# Changing a nanobody against a Pseudomonadota monooxygenase

The target, a monooxygenase from Pseudomonadota (possibly one domain of it): MHILVINFTAETTPEQFDDLVKEDAPVFAAIEGLIHKNFIFNHEEKTYGGVYMFESKAAVKAYMAGDVFKSVVENPEWSDHLVRHYEVHSEASDIQNKIKQSKT

The starting nanobody, numbered sequentially rather than by an antibody scheme: QLQLVETGGGLVKPGGSLRLSCVVSGFPLELREMAWVRQAPGKELEWVSDILPLLDDIYYADSVKGRFTISTDNAKNTLYLQMSSLKPEDTAVYYCARVIENGDDIKVYWGQGTQVTVSS

Modelled complex:
Amino acid sequence: MHILVINFTAETTPEQFDDLVKEDAPVFAAIEGLIHKNFIFNHEEKTYGGVYMFESKAAVKAYMAGDVFKSVVENPEWSDHLVRHYEVHSEASDIQNKIKQSKT
Amino acid sequence: QLQLVETGGGLVKPGGSLRLSCVVSGFPLELREMAWVRQAPGKELEWVSDILPLLDDIYYADSVKGRFTISTDNAKNTLYLQMSSLKPEDTAVYYCARVIENGDDIKVYWGQGTQVTVSS
């Protein structure tokens, strides 16, 4: 599994942001190899973005070639884009998840 | 405005080395698939190498593997092709290219090219 993190600065109200992410969310359900996206925000810092969990680094590459990624990183209303990527440590993540599941 | 400006071509002897540069303006090249493509006289376009800089995802054609190195300087928004152990077969116009996928279609934007001639 491979994680993509995108952050940017935007001038938006909480209400405008809420409407935007709810409108956009179905688009991400159609992205091949995307397991899920957490839409993230910090209104006080005016920083927004997403944490994307992809099946593979190849899936991240395919997403970065597509129009959805282009619209995020080339949006003229947003600035200060930061794009980072990480591999997931699967063994550690599985241990933590199994322990949490046993406590519910 | 998107611009791709290739430089660094020239005449070089077999076994020599040359570095091509491509200055990119209009978008951050770190976030885009970039390529070097060449056309020898009377030949079809040949895909030489590509890179997605963020992921360090690099491809080389078999004809250049081990001799050519693609790289970027993201601060200068510049793509490079370091060519070593040059052969007469490497004689071509070299193009810097931006690759864009739109559904099933692939669009390639390239500059005017730079001539590389490998001759005794």

Every structure and binding verdict here comes from computation, not measurement.

## R32Y

Binder Arg32, in CDR1, becomes tyrosine. Its original contacts are unknown, since the starting design cannot be placed reliably on the target. Does R32Y cost us any binding?

Prediction: No, it gains binding, and this mutant becomes the incumbent, the design to beat. Tyr32 rests against target Glu74 and hydrogen-bonds to it. That contact may help, as may removing a positive charge near target Lys70.

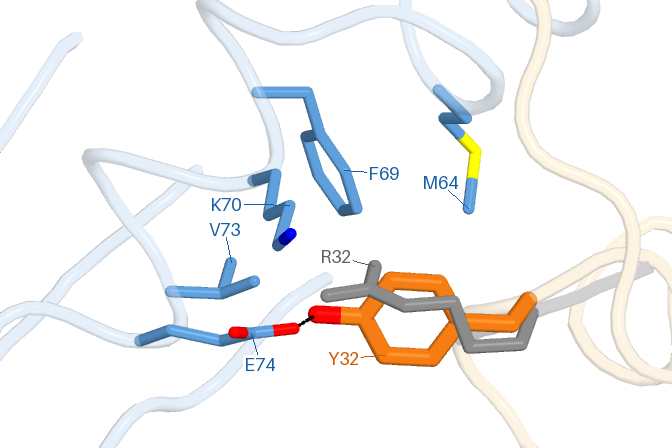
R32Y beside target Lys70, Val73 and Glu74, with the old side chain gray, the new one orange and target residues blue. Here and below, any dashes link polar atoms that lie close in one sampled model; the text counts only contacts that most of the models share.

## P28Q

Binder Pro28, a CDR1 residue with no lasting target contact, becomes glutamine. Is binding gained or reduced?

Prediction: Neither; it is about the same, and the incumbent stays. Gln28 only grazes target His81, probably too lightly to matter.

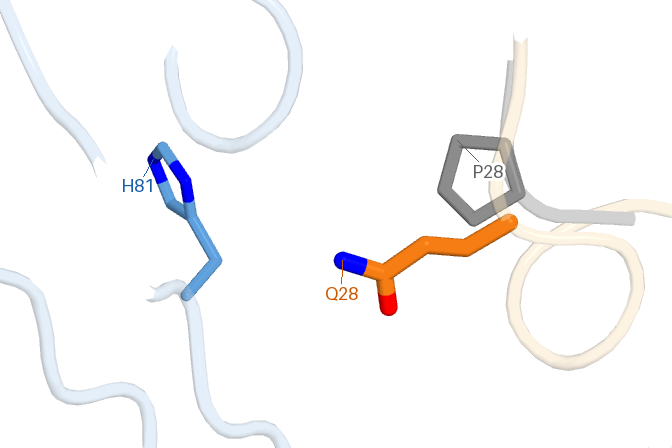
P28Q near target His81.

## L55Y + I100V

In the binder's CDR2, Leu55 nestles against target Lys57, Val60, Lys61, Met64 and His85, and its backbone hydrogen-bonds to Lys57. In CDR3, Ile100 touches target Lys70. Do tyrosine at 55 and valine at 100 improve or worsen binding?

Prediction: They worsen it greatly, leaving no dependable binding mode. Tyrosine may crowd leucine's niche, but the shorter valine could contribute too.

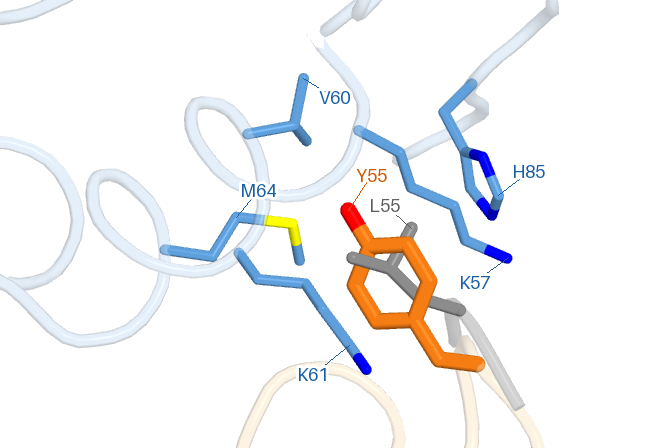
L55Y among target Lys57, Val60, Lys61, Met64 and His85.

## L54Y + L55Y

Binder Leu54 lies against target Met64, Val83 and His85, with a backbone hydrogen bond to His85. Its neighbor Leu55 shares Met64 and His85. Suppose both become tyrosine: is this a poorer binder?

Prediction: Yes, a far poorer one, with no clear position on the target. Adjacent aromatic rings may be too bulky here.

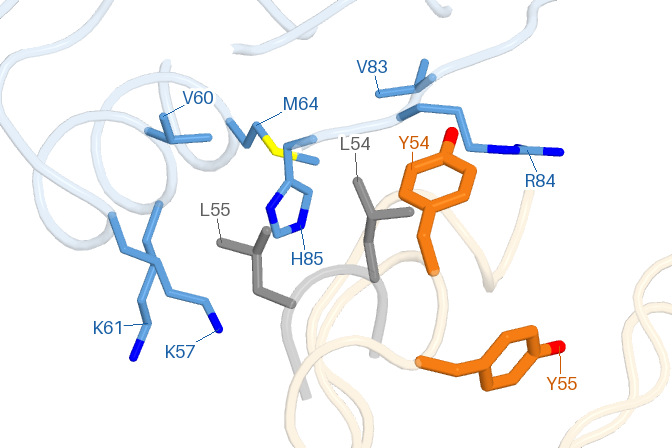
L54Y + L55Y with target Lys61, Met64, Val83 and His85.

## L54V + L55W

The same binder leucines, which cover target Met64 and His85, become a smaller valine and a larger tryptophan. Does that cost us anything?

Prediction: Yes, much binding is lost, and the mutant cannot be placed with confidence. Shrinking one side chain apparently does not compensate for enlarging the other.

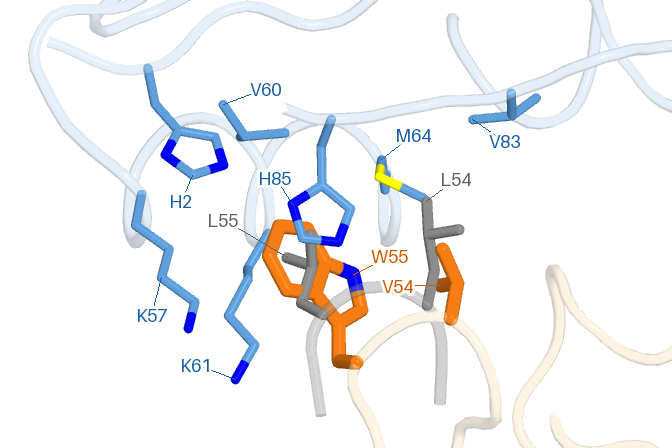
L54V + L55W with target Val60, Met64, Val83 and His85.

## L31M

Binder Leu31, in CDR1, meets a hydrophobic patch of target Phe69, Val73 and Val83. Is binding gained or reduced with methionine here?

Prediction: Sharply reduced, and no reliable complex emerges. Methionine is also hydrophobic, so the patch seems to prefer leucine's branched shape to a longer, more flexible chain.

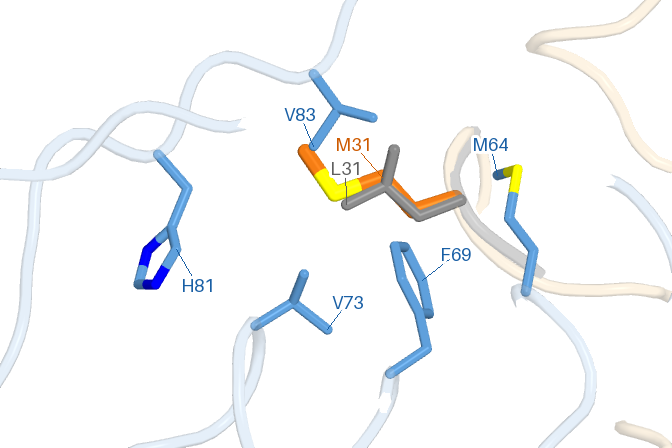
L31M beside target Phe69, Val73 and Val83.

## L55I

Binder Leu55, seated between the target helix carrying Val60 and the strand carrying His85, becomes isoleucine. Does this isomer improve or worsen binding?

Prediction: It worsens it severely, leaving the binding mode uncertain. Isoleucine branches closer to the backbone, which suggests that shape matters here beyond size and greasiness.

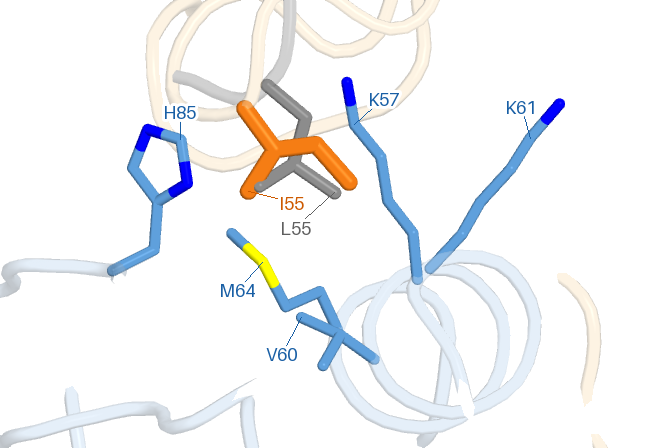
L55I among target Val60, Lys61, Met64 and His85.

## L31I + L55H

Binder Leu31 touches target Phe69, Val73 and Val83, while binder Leu55 sits by target Val60 and Met64. Suppose they become isoleucine and histidine: would the nanobody bind more poorly?

Prediction: Yes, much more poorly, with no trustworthy contacts to inspect. Either the shifted branch at 31 or the polar ring at 55 could spoil the packing.

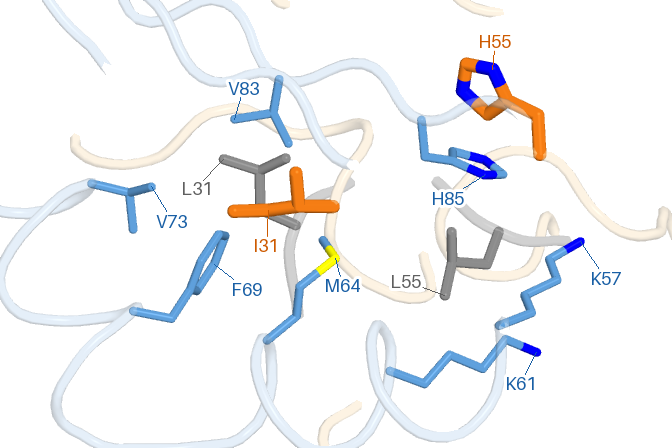
L31I + L55H with target Met64, Phe69, Val73 and His85.

## L54A + L55Q

Binder Leu54 and Leu55, both against target Met64 and His85, become alanine and glutamine. Is there a cost in binding?

Prediction: Yes, a large one, and the mutant finds no convincing placement. Alanine removes bulk and glutamine adds polarity, so lost hydrophobic contact is a plausible cause.

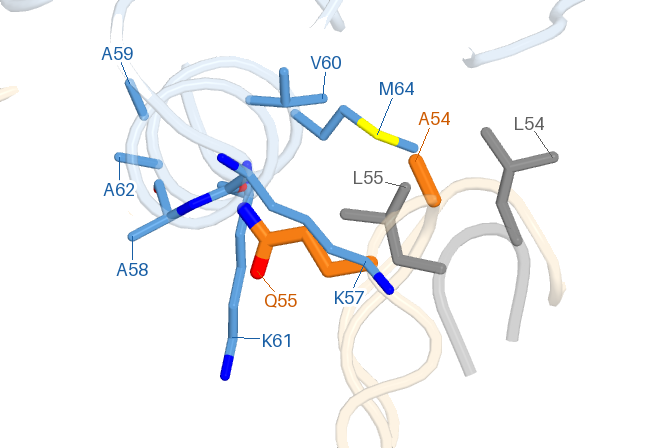
L54A + L55Q laid onto the incumbent's pose, with target Lys57, Val60, Lys61 and Met64.

## E30F + D57S

Binder Glu30, in CDR1, has no consistent target partner, whereas Asp57, in CDR2, leans on target Lys61 and forms a salt bridge with it. Is binding gained or reduced with phenylalanine at 30 and serine at 57?

Prediction: Greatly reduced, with no well-defined complex. Serine cannot keep the salt bridge, a likely penalty, though the new phenylalanine may share the blame.

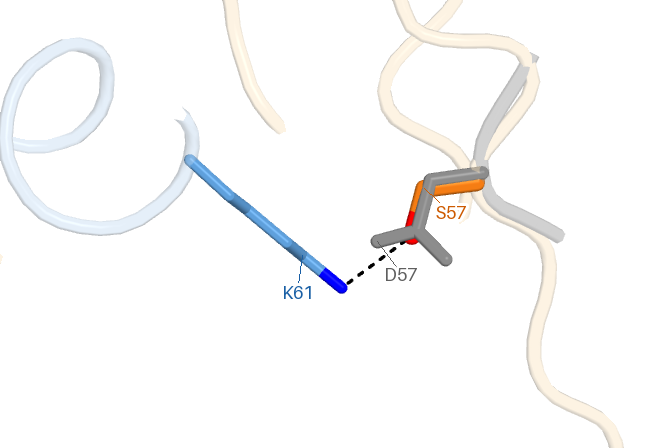
D57S beside target Lys61.

## E33L

Binder Glu33, in CDR1, makes no persistent contact with the target. Does leucine here improve or worsen binding?

Prediction: It improves it, and E33L joins R32Y in the incumbent. Leu33 settles against target Ala65, and binder Tyr32 now also reaches target Val73. A nonpolar side chain probably suits alanine's methyl group better than a carboxylate does.

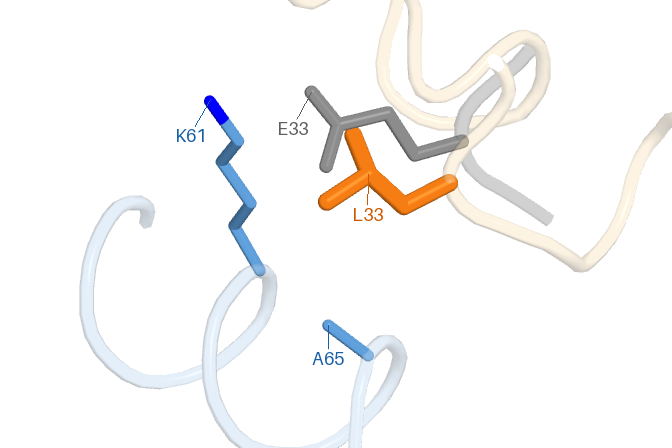
E33L near target Lys61 and Ala65.

## Y32H + L54R

Binder Tyr32 touches target Lys70, Val73 and Glu74, hydrogen-bonding to the last, and binder Leu54 covers target Met64 and Val83. Suppose they become histidine and arginine: is the result a poorer binder?

Prediction: Yes, a poorer one. His32 trades tyrosine's partners for target Phe69. Arg54 keeps the Met64 contact and the backbone bond to target His85, but hydrogen-bonds to Val83's backbone instead of packing against that residue. Binder Arg98 gains contact with target Lys70. The losses seem to outweigh the gains, though neither change is tested alone.

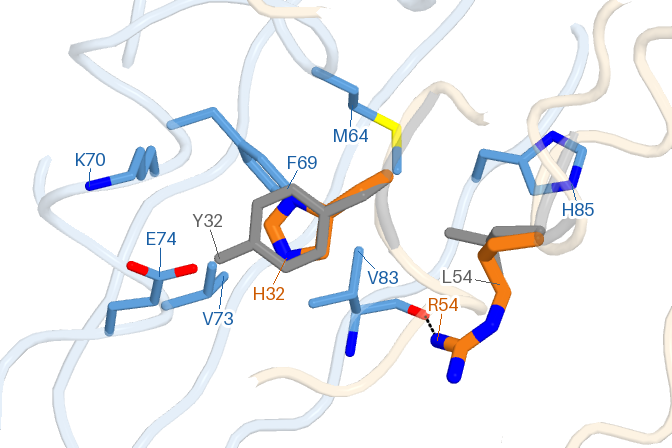
Y32H + L54R with target Met64, Phe69, Glu74 and Val83.

## L52K

Binder Leu52, in CDR2, rests on target Lys61 and Met64. Does switching it to lysine cost us binding?

Prediction: Yes, heavily, and the nanobody's position becomes uncertain. A positive charge beside Lys61 probably brings repulsion where leucine offers nonpolar contact.

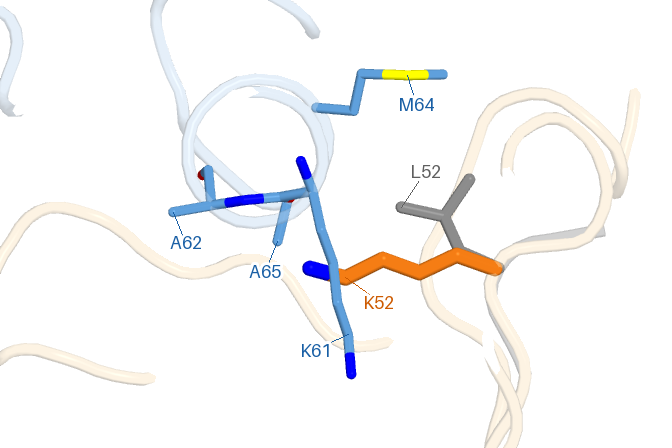
L52K laid onto the incumbent's pose, with target Lys61, Ala62, Met64 and Ala65.

## L54I

Binder Leu54, against target Met64 and Val83, becomes isoleucine. Is binding gained or reduced?

Prediction: Reduced. Ile54 keeps those partners and the backbone hydrogen bond to target His85, while binder Tyr32 loses touch with target Val73. A subtle shift in fit is possible, but the contacts do not clearly explain the drop.

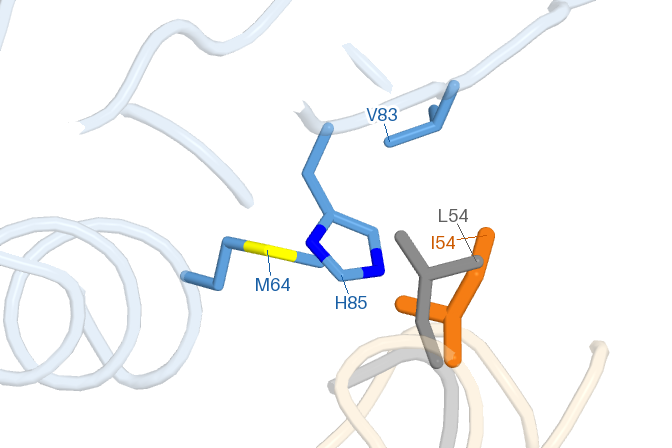
L54I beside target Met64, Val83 and His85.

## Y32L + K107R

Binder Tyr32, which contacts target Lys70, Val73 and Glu74, becomes leucine. Binder Lys107, in CDR3 and without a regular partner, becomes arginine. Does the pair improve or worsen binding?

Prediction: It improves it, and both changes enter the incumbent. Arg107 forms a salt bridge with target Asp67. Leu32 makes no lasting contact, but binder Phe27 now lies against target Val73 and Glu74. Binder Leu31 leaves Val73, and the positive charges of binder Arg98 and target Lys70 are no longer close. The salt bridge, the repacking or the eased repulsion could each help, so neither change earns sole credit.

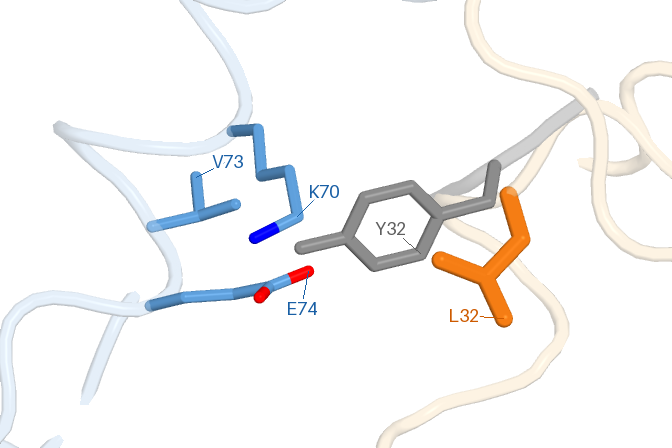
Y32L near target Lys70, Val73 and Glu74.

## L55F

Binder Leu55 still touches target Lys57, Val60, Lys61, Met64 and His85. Suppose phenylalanine takes its place: is this a poorer binder?

Prediction: Yes, a far poorer one. Phe55 touches the same residues, but the backbone hydrogen bond to Lys57 disappears. The ring may fit only by displacing the loop, consistent with a niche shaped for leucine.

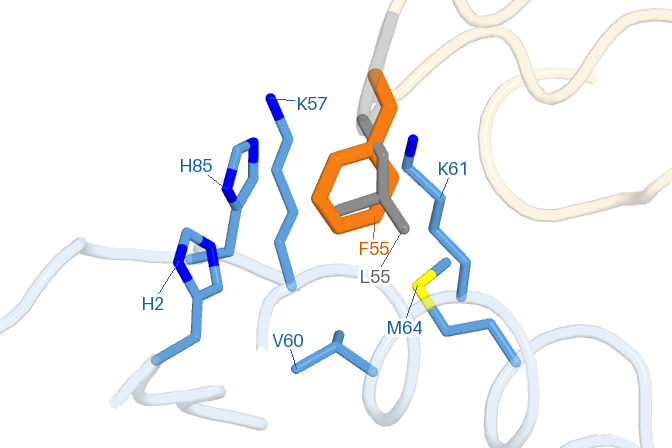
L55F among target Lys57, Val60, Lys61, Met64 and His85.

## R98T

Binder Arg98, in CDR3, lies along target Lys70 and forms a salt bridge with target Glu74. Does threonine here cost us anything?

Prediction: Yes, binding falls steeply. Thr98 holds neither contact, presumably because it is short and uncharged. Binder Leu31 regains target Val73, which apparently cannot compensate.

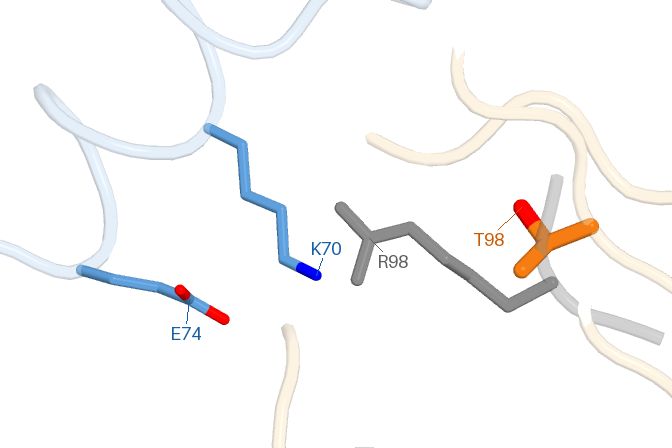
R98T near target Lys70 and Glu74.

## What this target wants from a binder

The best design is the Y32L + K107R mutant, which differs from the start by R32L + E33L + K107R and is predicted to bind far better.

Its sequence: QLQLVETGGGLVKPGGSLRLSCVVSGFPLELLLMAWVRQAPGKELEWVSDILPLLDDIYYADSVKGRFTISTDNAKNTLYLQMSSLKPEDTAVYYCARVIENGDDIRVYWGQGTQVTVSS

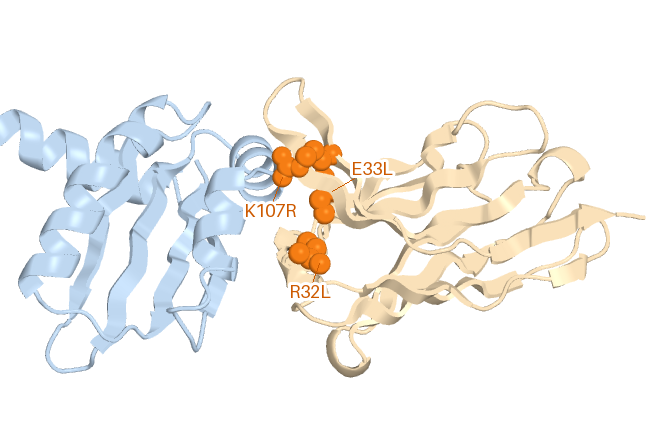
The final complex, with the target pale blue, the binder pale orange and side chains that differ from the start as orange spheres.

The predictions favor a hydrophobic center built from leucines. Binder Leu52, Leu54 and Leu55 surround target Met64, with backbone hydrogen bonds from Leu54 to target His85 and from Leu55 to target Lys57. In CDR1, Leu31 covers target Phe69 and Val83, Leu33 meets target Ala65, and Phe27 rests on target Val73 and Glu74.

Around that center, they favor complementary charges: binder Asp50 and Asp57 with target Lys61, binder Arg98 with target Glu74, and binder Arg107 with target Asp67. CDR3 adds packing from Ile100 onto target Gly66 and Lys70, a backbone hydrogen bond from Glu101 to target Ala65, and hydrogen bonding from Asn102 to target Asp67.

There is some freedom on the binder: position 28 accepts glutamine, and favored designs carry either tyrosine or leucine at 32. The predictions argue against lysine at 52, against giving up Arg98 and, less certainly, against losing Asp57. They also disfavor replacing Leu31, Leu54 or Leu55, where even a similar hydrophobic side chain lowers predicted binding.